A binder for this CcdB family protein, from an unclassified Mesorhizobium, faced two kinds of chemistry at one site. The target's strands carried leucine, valine, proline and methionine, whose side chains offer no hydrogen bonds, while a nearby loop mixed glycines with polar residues. Covering such a surface means displacing water without leaving polar groups unpartnered.

Target sequence: MARFDVYQGDGPNLLLLDIQHDTFDYLDTRLVVPLMPVKGSPPAVQRLYPVFEIGGRRMLMATPLMSAVSARQLKKPISSLSGHRDEIISAIDFLQQGH

Starting nanobody (VHH): EVQLVESGGGLVQAGDSLRLSCTASGRTISTHTMAWFRQAPGKEREFVSVIFWGFDFEDYADSVRGRFSISADSAKNTVYLQMNSLKPEDTAVYYCAVGKNFVALYLGGPGSNAHWGQGTQVTVSS

All structures and binding outcomes here were predicted by a model, and none was measured in an experiment. Residues are numbered sequentially along each chain, not by an antibody scheme. Each variant was made from the baseline, the best design so far, and compared with it.

The first variant combined D59R in CDR2 with F102I in CDR3, and computed binding went down. The edits reversed a charge and replaced an aromatic ring with a branched aliphatic group. Neither the starting design nor the variant could be placed reliably on the target, so no contacts explained the drop.

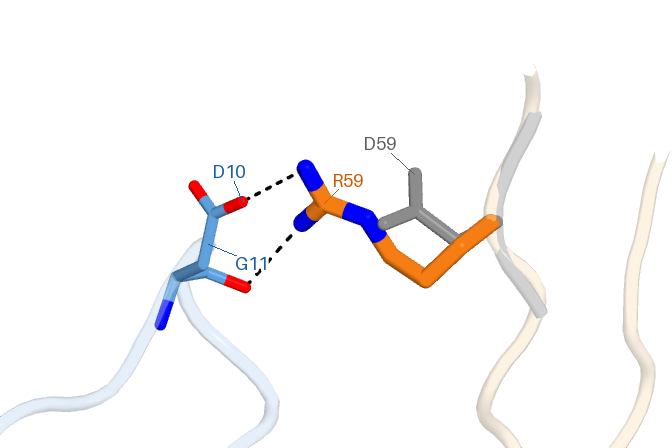
D59R near target D10 and G11, with the old binder laid onto the new pose, the old side chain gray, the new one orange and target residues blue. The close-ups each come from a single predicted structure, whose polar contacts are dashed; the text goes by what most predictions agree on, which may be fewer bonds.

F55Y and F57L, both in CDR2, also lowered computed binding. One ring gained a hydroxyl, while the other gave way to a smaller, nonaromatic side chain. The binder's placement remained uncertain, and the two effects could not be separated.

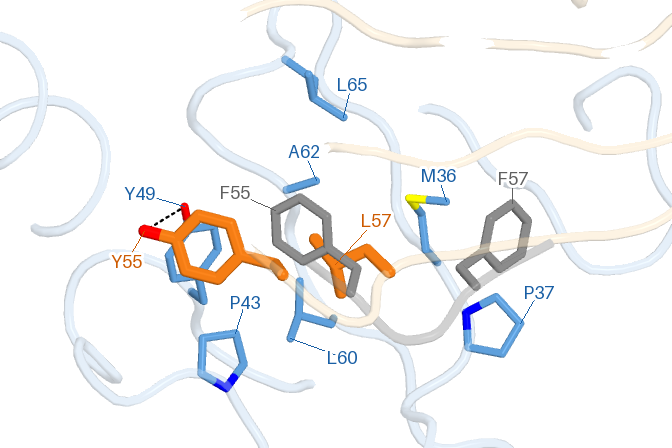
F55Y and F57L with target residues including M36, Y49, A62 and L65.

With F52M and D59R in CDR2, computed binding fell. Flexible methionine replaced a rigid ring, again without a dependable model of the complex. Arginine at binder position 59 had now appeared in two losses, though never alone.

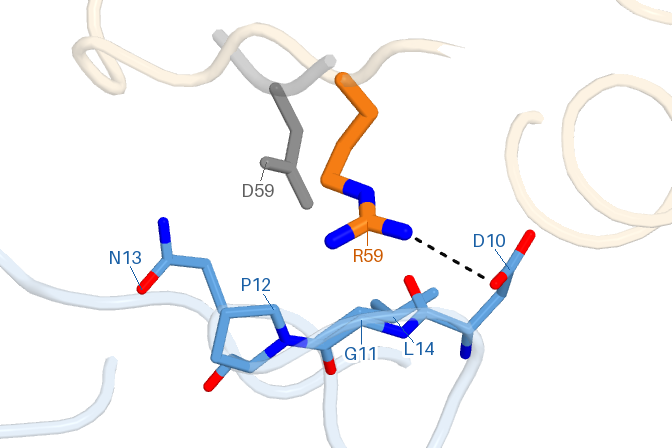
D59R beside the target loop from D10 to L14.

The CDR3 edits Y106H and L107F left computed binding about level. One made an aromatic ring smaller and the other introduced a new ring, but there were no trustworthy contacts to compare. The starting design remained the baseline.

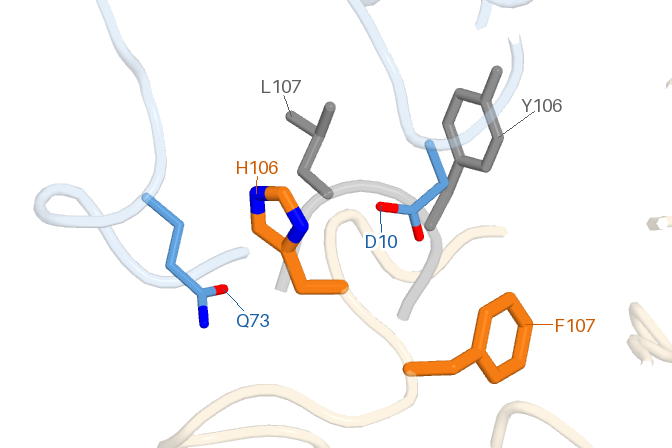
Y106H and L107F near target D10 and Q73, with the old binder laid onto the new pose.

F57V with D59W sent computed binding down. These edits redistributed bulk in CDR2, shrinking one hydrophobic side chain and replacing a small acid with a large indole. The binder still had no well-defined position, leaving the cause unclear.

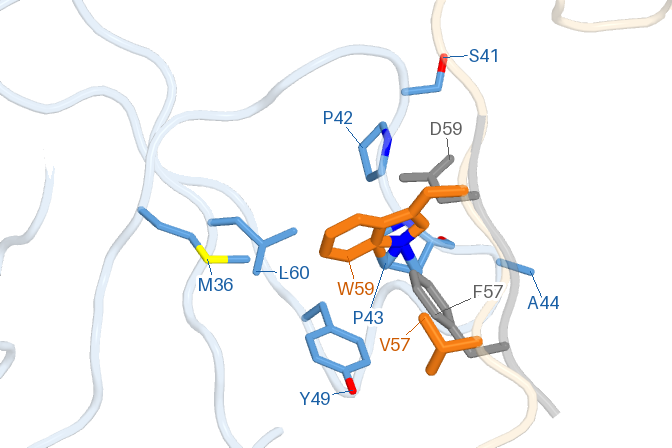
D59W and F57V with target residues including M36, P43 and Y49, the old binder laid onto the new pose.

When F55Y in CDR2 was paired with N101D in CDR3, computed binding went up. A credible interface now emerged. Binder Y55 lay against target M36, Y49, L60, A62 and L65 and hydrogen-bonded to Y49, while binder D101 hydrogen-bonded to target S67. Tyrosine plausibly suited a hydrophobic patch containing a polar partner, and a carboxylate is a good acceptor for a serine hydroxyl. Neither edit could claim the gain alone, and F55Y had already been part of a loss alongside F57L. This variant became the baseline.

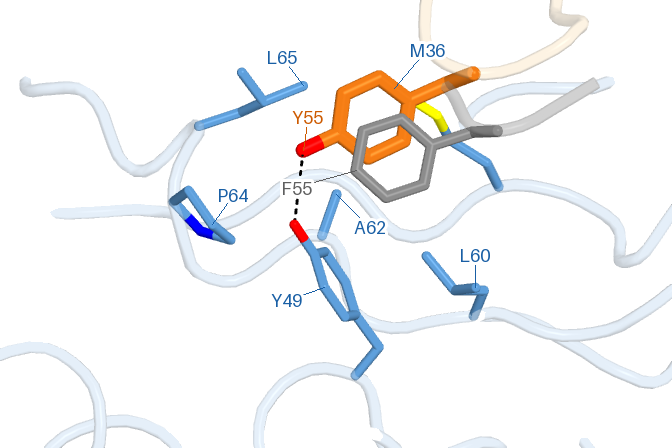
F55Y among target M36, Y49, L60, A62, P64 and L65.

M34T in CDR1 and L105V in CDR3 raised computed binding, and both were kept. Neither position touched the target consistently, before or after. Elsewhere, binder Y55 lost its packing against target L60, as did binder D56 against target K39. The smaller, beta-branched side chains may have adjusted the binder's loops, but the contacts did not explain the gain.

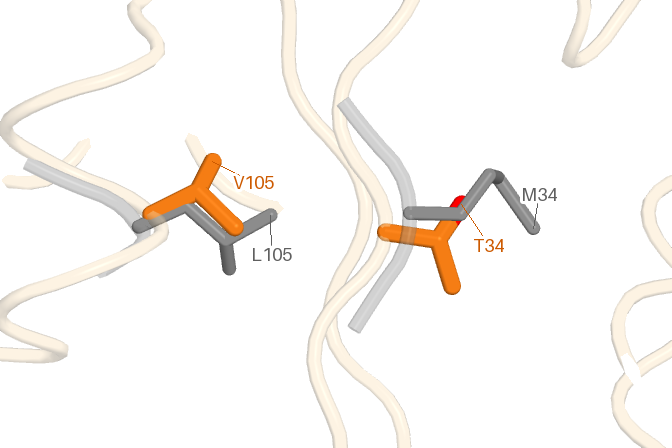
M34T and L105V, with no target residue near enough to draw.

F102L and A104L in CDR3 brought computed binding down sharply, and the binder could no longer be placed with confidence. Binder F102 had rested on target L14, P34, M36 and L65, whereas binder A104 had made no lasting contact. Loss of the ring was the likelier cause, since leucine is hydrophobic but lacks the broad, flat face of phenylalanine.

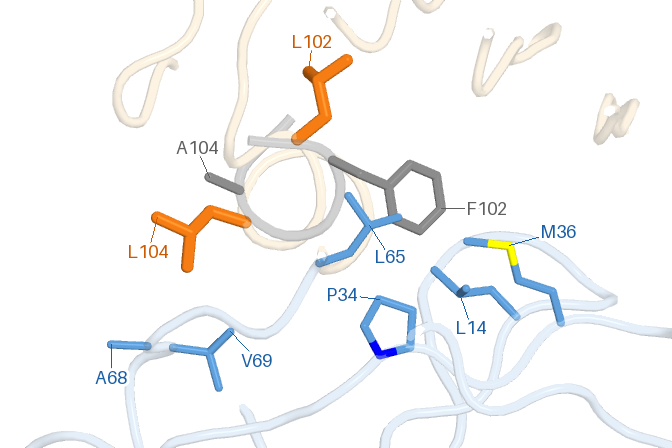
F102L and A104L with target L14, P34, M36, L65, A68 and V69.

After Y55N in CDR2 and Y106G in CDR3, computed binding plunged. In the baseline, binder Y55 covered the patch around target Y49, and binder Y106 lay on target G9, D10 and L14 while hydrogen-bonding to the backbone of D10 and G11. The variant had no reliable placement. Each tyrosine had combined packing with hydrogen bonding, a job probably beyond a short amide or a residue with no side chain.

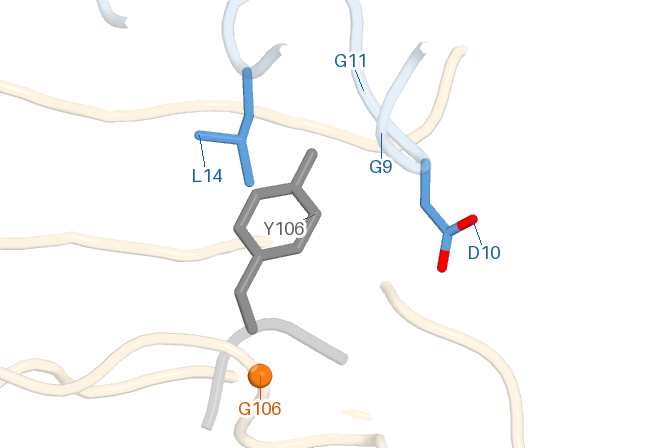
Y106G near target G9, D10, G11 and L14, with the variant laid onto the earlier design's pose.

T28N in CDR1 with N113D in CDR3 made little difference to computed binding, and neither was carried forward. Both positions lacked persistent target contacts in either form, which may be why these polar exchanges were tolerated.

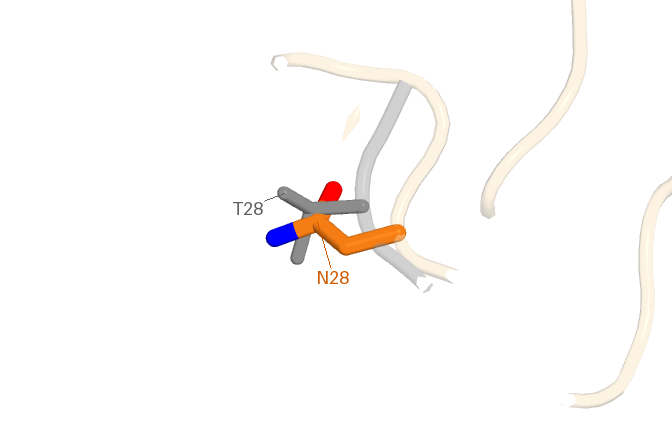
T28N, with no target residue within drawing distance.

With G54P in CDR2 and G109T in CDR3, computed binding rose, giving a new baseline. Binder position 54 had no regular target contact as either residue, and position 109 only grazed Q73, in a target helix, before and after. The contacts thus offered no explanation. Replacing glycine restricts the backbone, so one possibility was that stiffer loops better held neighbours such as binder Y55 in place.

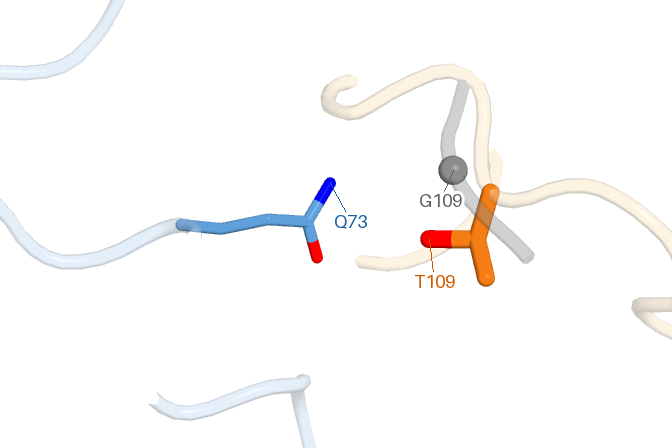
G109T beside target Q73.

W53L in CDR2 and A104L in CDR3 pushed computed binding up, and both joined the baseline. Binder position 53 made no stable contact either way, while the longer L104 now brushed target S67, A68 and V69. That light touch on a strand may have helped, as might removing the bulky tryptophan. Because A104L was acceptable here, suspicion for the earlier collapse fell more heavily on F102L.

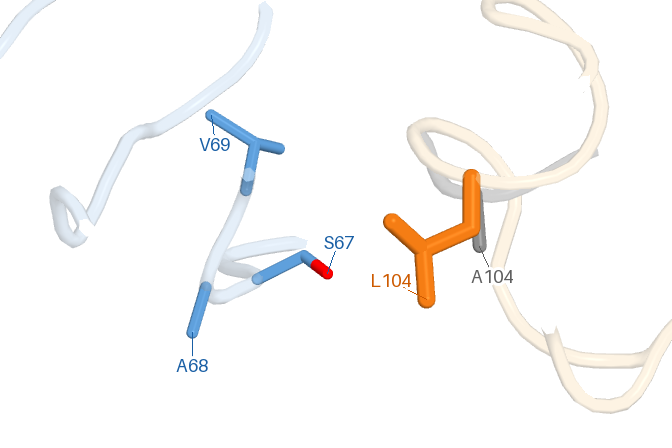
A104L next to target S67, A68 and V69.

The CDR3 pair L104T and Y106E cut computed binding steeply. Binder position 104 remained marginal, now skimming target D10 and V69. Binder E106 only just reached target D10, having lost the tyrosine's packing and its hydrogen bonds to the loop backbone. Placing an acid beside another acid may have added repulsion. Binder E58 and D59 also lost backbone hydrogen bonds with target N13 and L14, respectively. New contacts, from binder F47 to target G11 and binder D59 to target N13, evidently did not compensate.

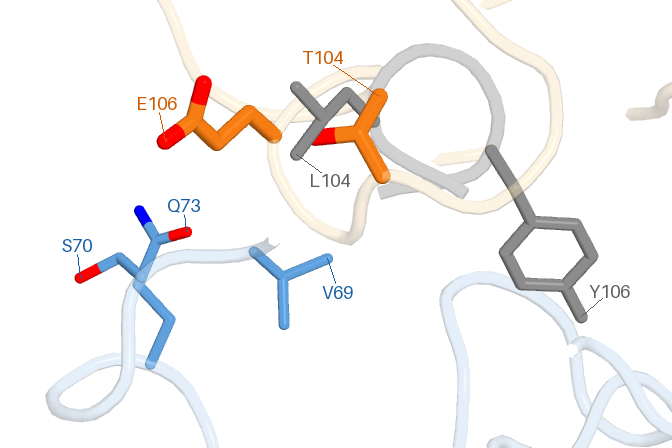
Y106E and L104T with target V69, S70 and Q73, the old binder laid onto the new pose.

D59Y in CDR2 with V103A in CDR3 produced a large fall in computed binding and left the binder's position uncertain. Binder D59 had nestled against target G11, P12 and N13, hydrogen-bonding to the backbone of N13 and L14. Binder V103 had covered target L16, P34 and S67. A compact carboxylate suits backbone amides in a loop, where tyrosine was probably too large, and alanine offered less hydrophobic surface than valine. Either edit could have been responsible.

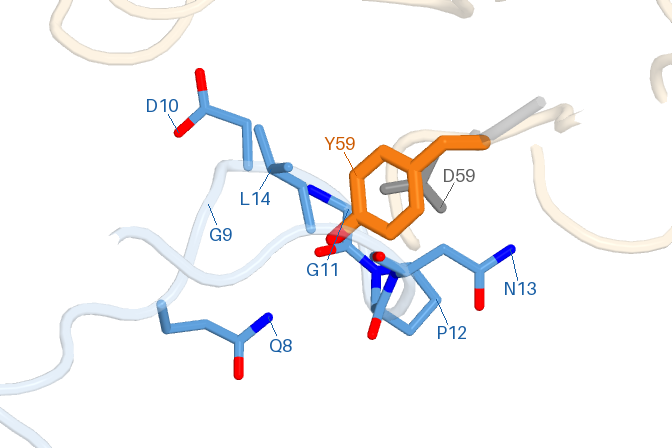
D59Y beside target Q8 through L14, with the variant laid onto the earlier design's pose.

D101Y and F102Y in CDR3 drove computed binding far down. Binder position 101 lost its hydrogen bond to target S67, and Y102 kept only a glancing contact with target L65 from the patch that phenylalanine had covered. The binder shifted, taking its V103 off target L16, bringing its L104 onto target L14 and rearranging contacts along the target loop. An extra hydroxyl may have been costly to bury among nonpolar residues, although the lost aspartate could have mattered as much.

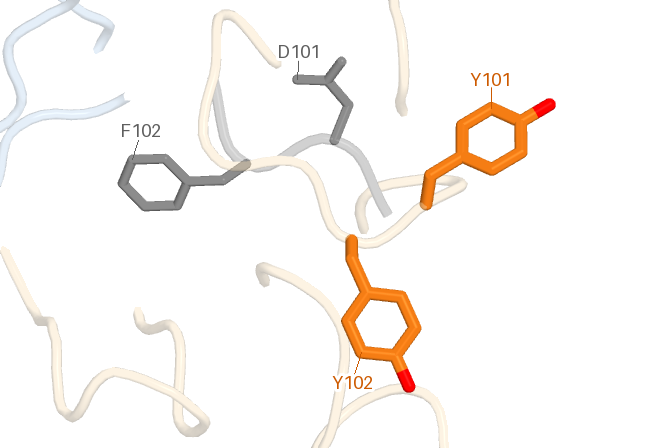
F102Y and D101Y, with the old binder laid onto the new pose and no target residue close enough to draw.

Under the CDR2 edits F52D and D56G, computed binding dropped heavily. Packing between binder F52 and target L65 disappeared, as did the backbone hydrogen bond between binder D56 and target K39. Binder Y55, though unedited, lost its hold on target M36 and Y49. A charge makes a poor partner for leucine and glycine loosens a loop, so either edit may have unsettled the tyrosine between them.

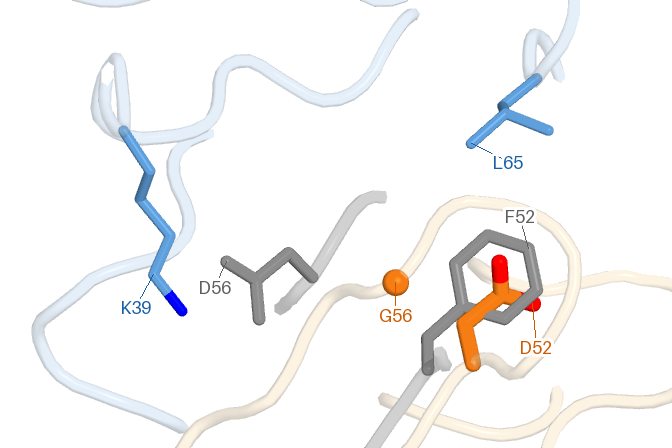
F52D and D56G with target K39 and L65.

F57N in CDR2 and L107S in CDR3 took computed binding far below the baseline. Binder F57 had packed against target N13, L14 and M36, and binder L107 against target V69 and Q73. With small polar residues at both positions, no convincing complex remained, probably because too much hydrophobic coverage had gone.

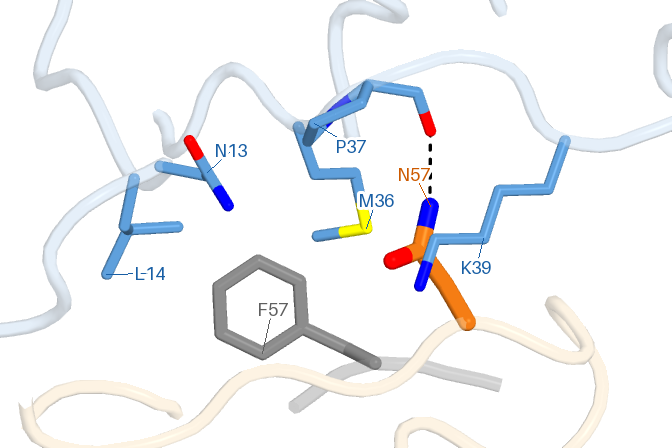
F57N among target N13, L14, M36, P37 and K39.

Y55M in CDR2 together with Y106N in CDR3 lowered computed binding greatly. Binder M55 retained only target M36, losing the rest of the patch and the hydrogen bond to target Y49. Binder N106 still met target G9 and D10 and hydrogen-bonded to the backbone of D10 and Q73, but no longer reached L14. The binder shifted and gained a few contacts elsewhere, while its E58 and D59 lost backbone hydrogen bonds with the target loop. Keeping only part of each tyrosine's chemistry appeared insufficient, at least with both replaced together.

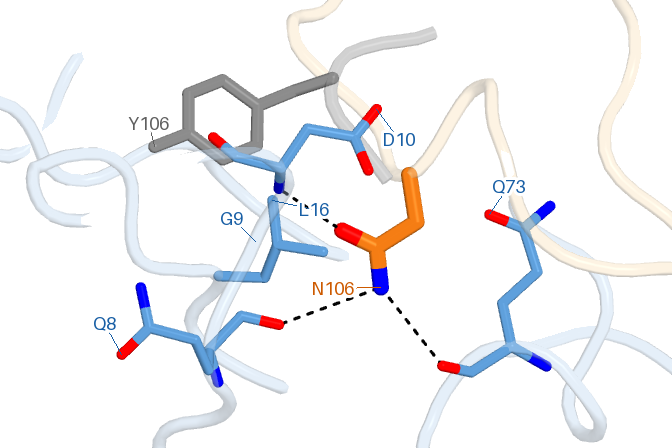
Y106N with target Q8, G9, D10, L16 and Q73, the old binder laid onto the new pose.

The best design overall carried M34T, W53L, G54P, F55Y, N101D, A104L, L105V and G109T. Its computed binding was far above that of the start, and its interface was predicted with confidence.

Final sequence: EVQLVESGGGLVQAGDSLRLSCTASGRTISTHTTAWFRQAPGKEREFVSVIFLPYDFEDYADSVRGRFSISADSAKNTVYLQMNSLKPEDTAVYYCAVGKDFVLVYLGTPGSNAHWGQGTQVTVSS

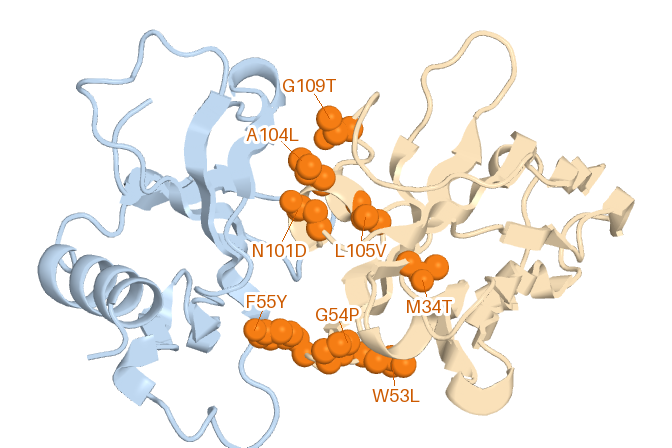
The whole final complex, with the target pale blue, the binder pale orange and side chains that differ from the start as orange spheres.

The predictions favored a binder that used CDR2 and CDR3 to cover the target's hydrophobic surface with large side chains. Binder F52, F57 and F102 shared the area around target L14, P34, M36 and L65, with aliphatic V103 reaching target L16 and L107 reaching target V69. Tyrosine fitted where packing came with a polar partner: binder Y55 at target Y49, and binder Y106 at the backbone of target D10 and G11. Short acids supplied further hydrogen bonds, from binder D59 to the backbone of target N13 and L14 and from binder D101 to target S67. Backbone hydrogen bonds involving binder D56 and E58, and framework F47 packing against target D10, completed the interface.

The predictions disfavored shrinking these packing residues, making them more polar, or replacing the short acids with bulky rings, although every such lesson came from paired edits. Once the interface had formed, computed gains came from leaving its core intact and editing positions with little or no target contact.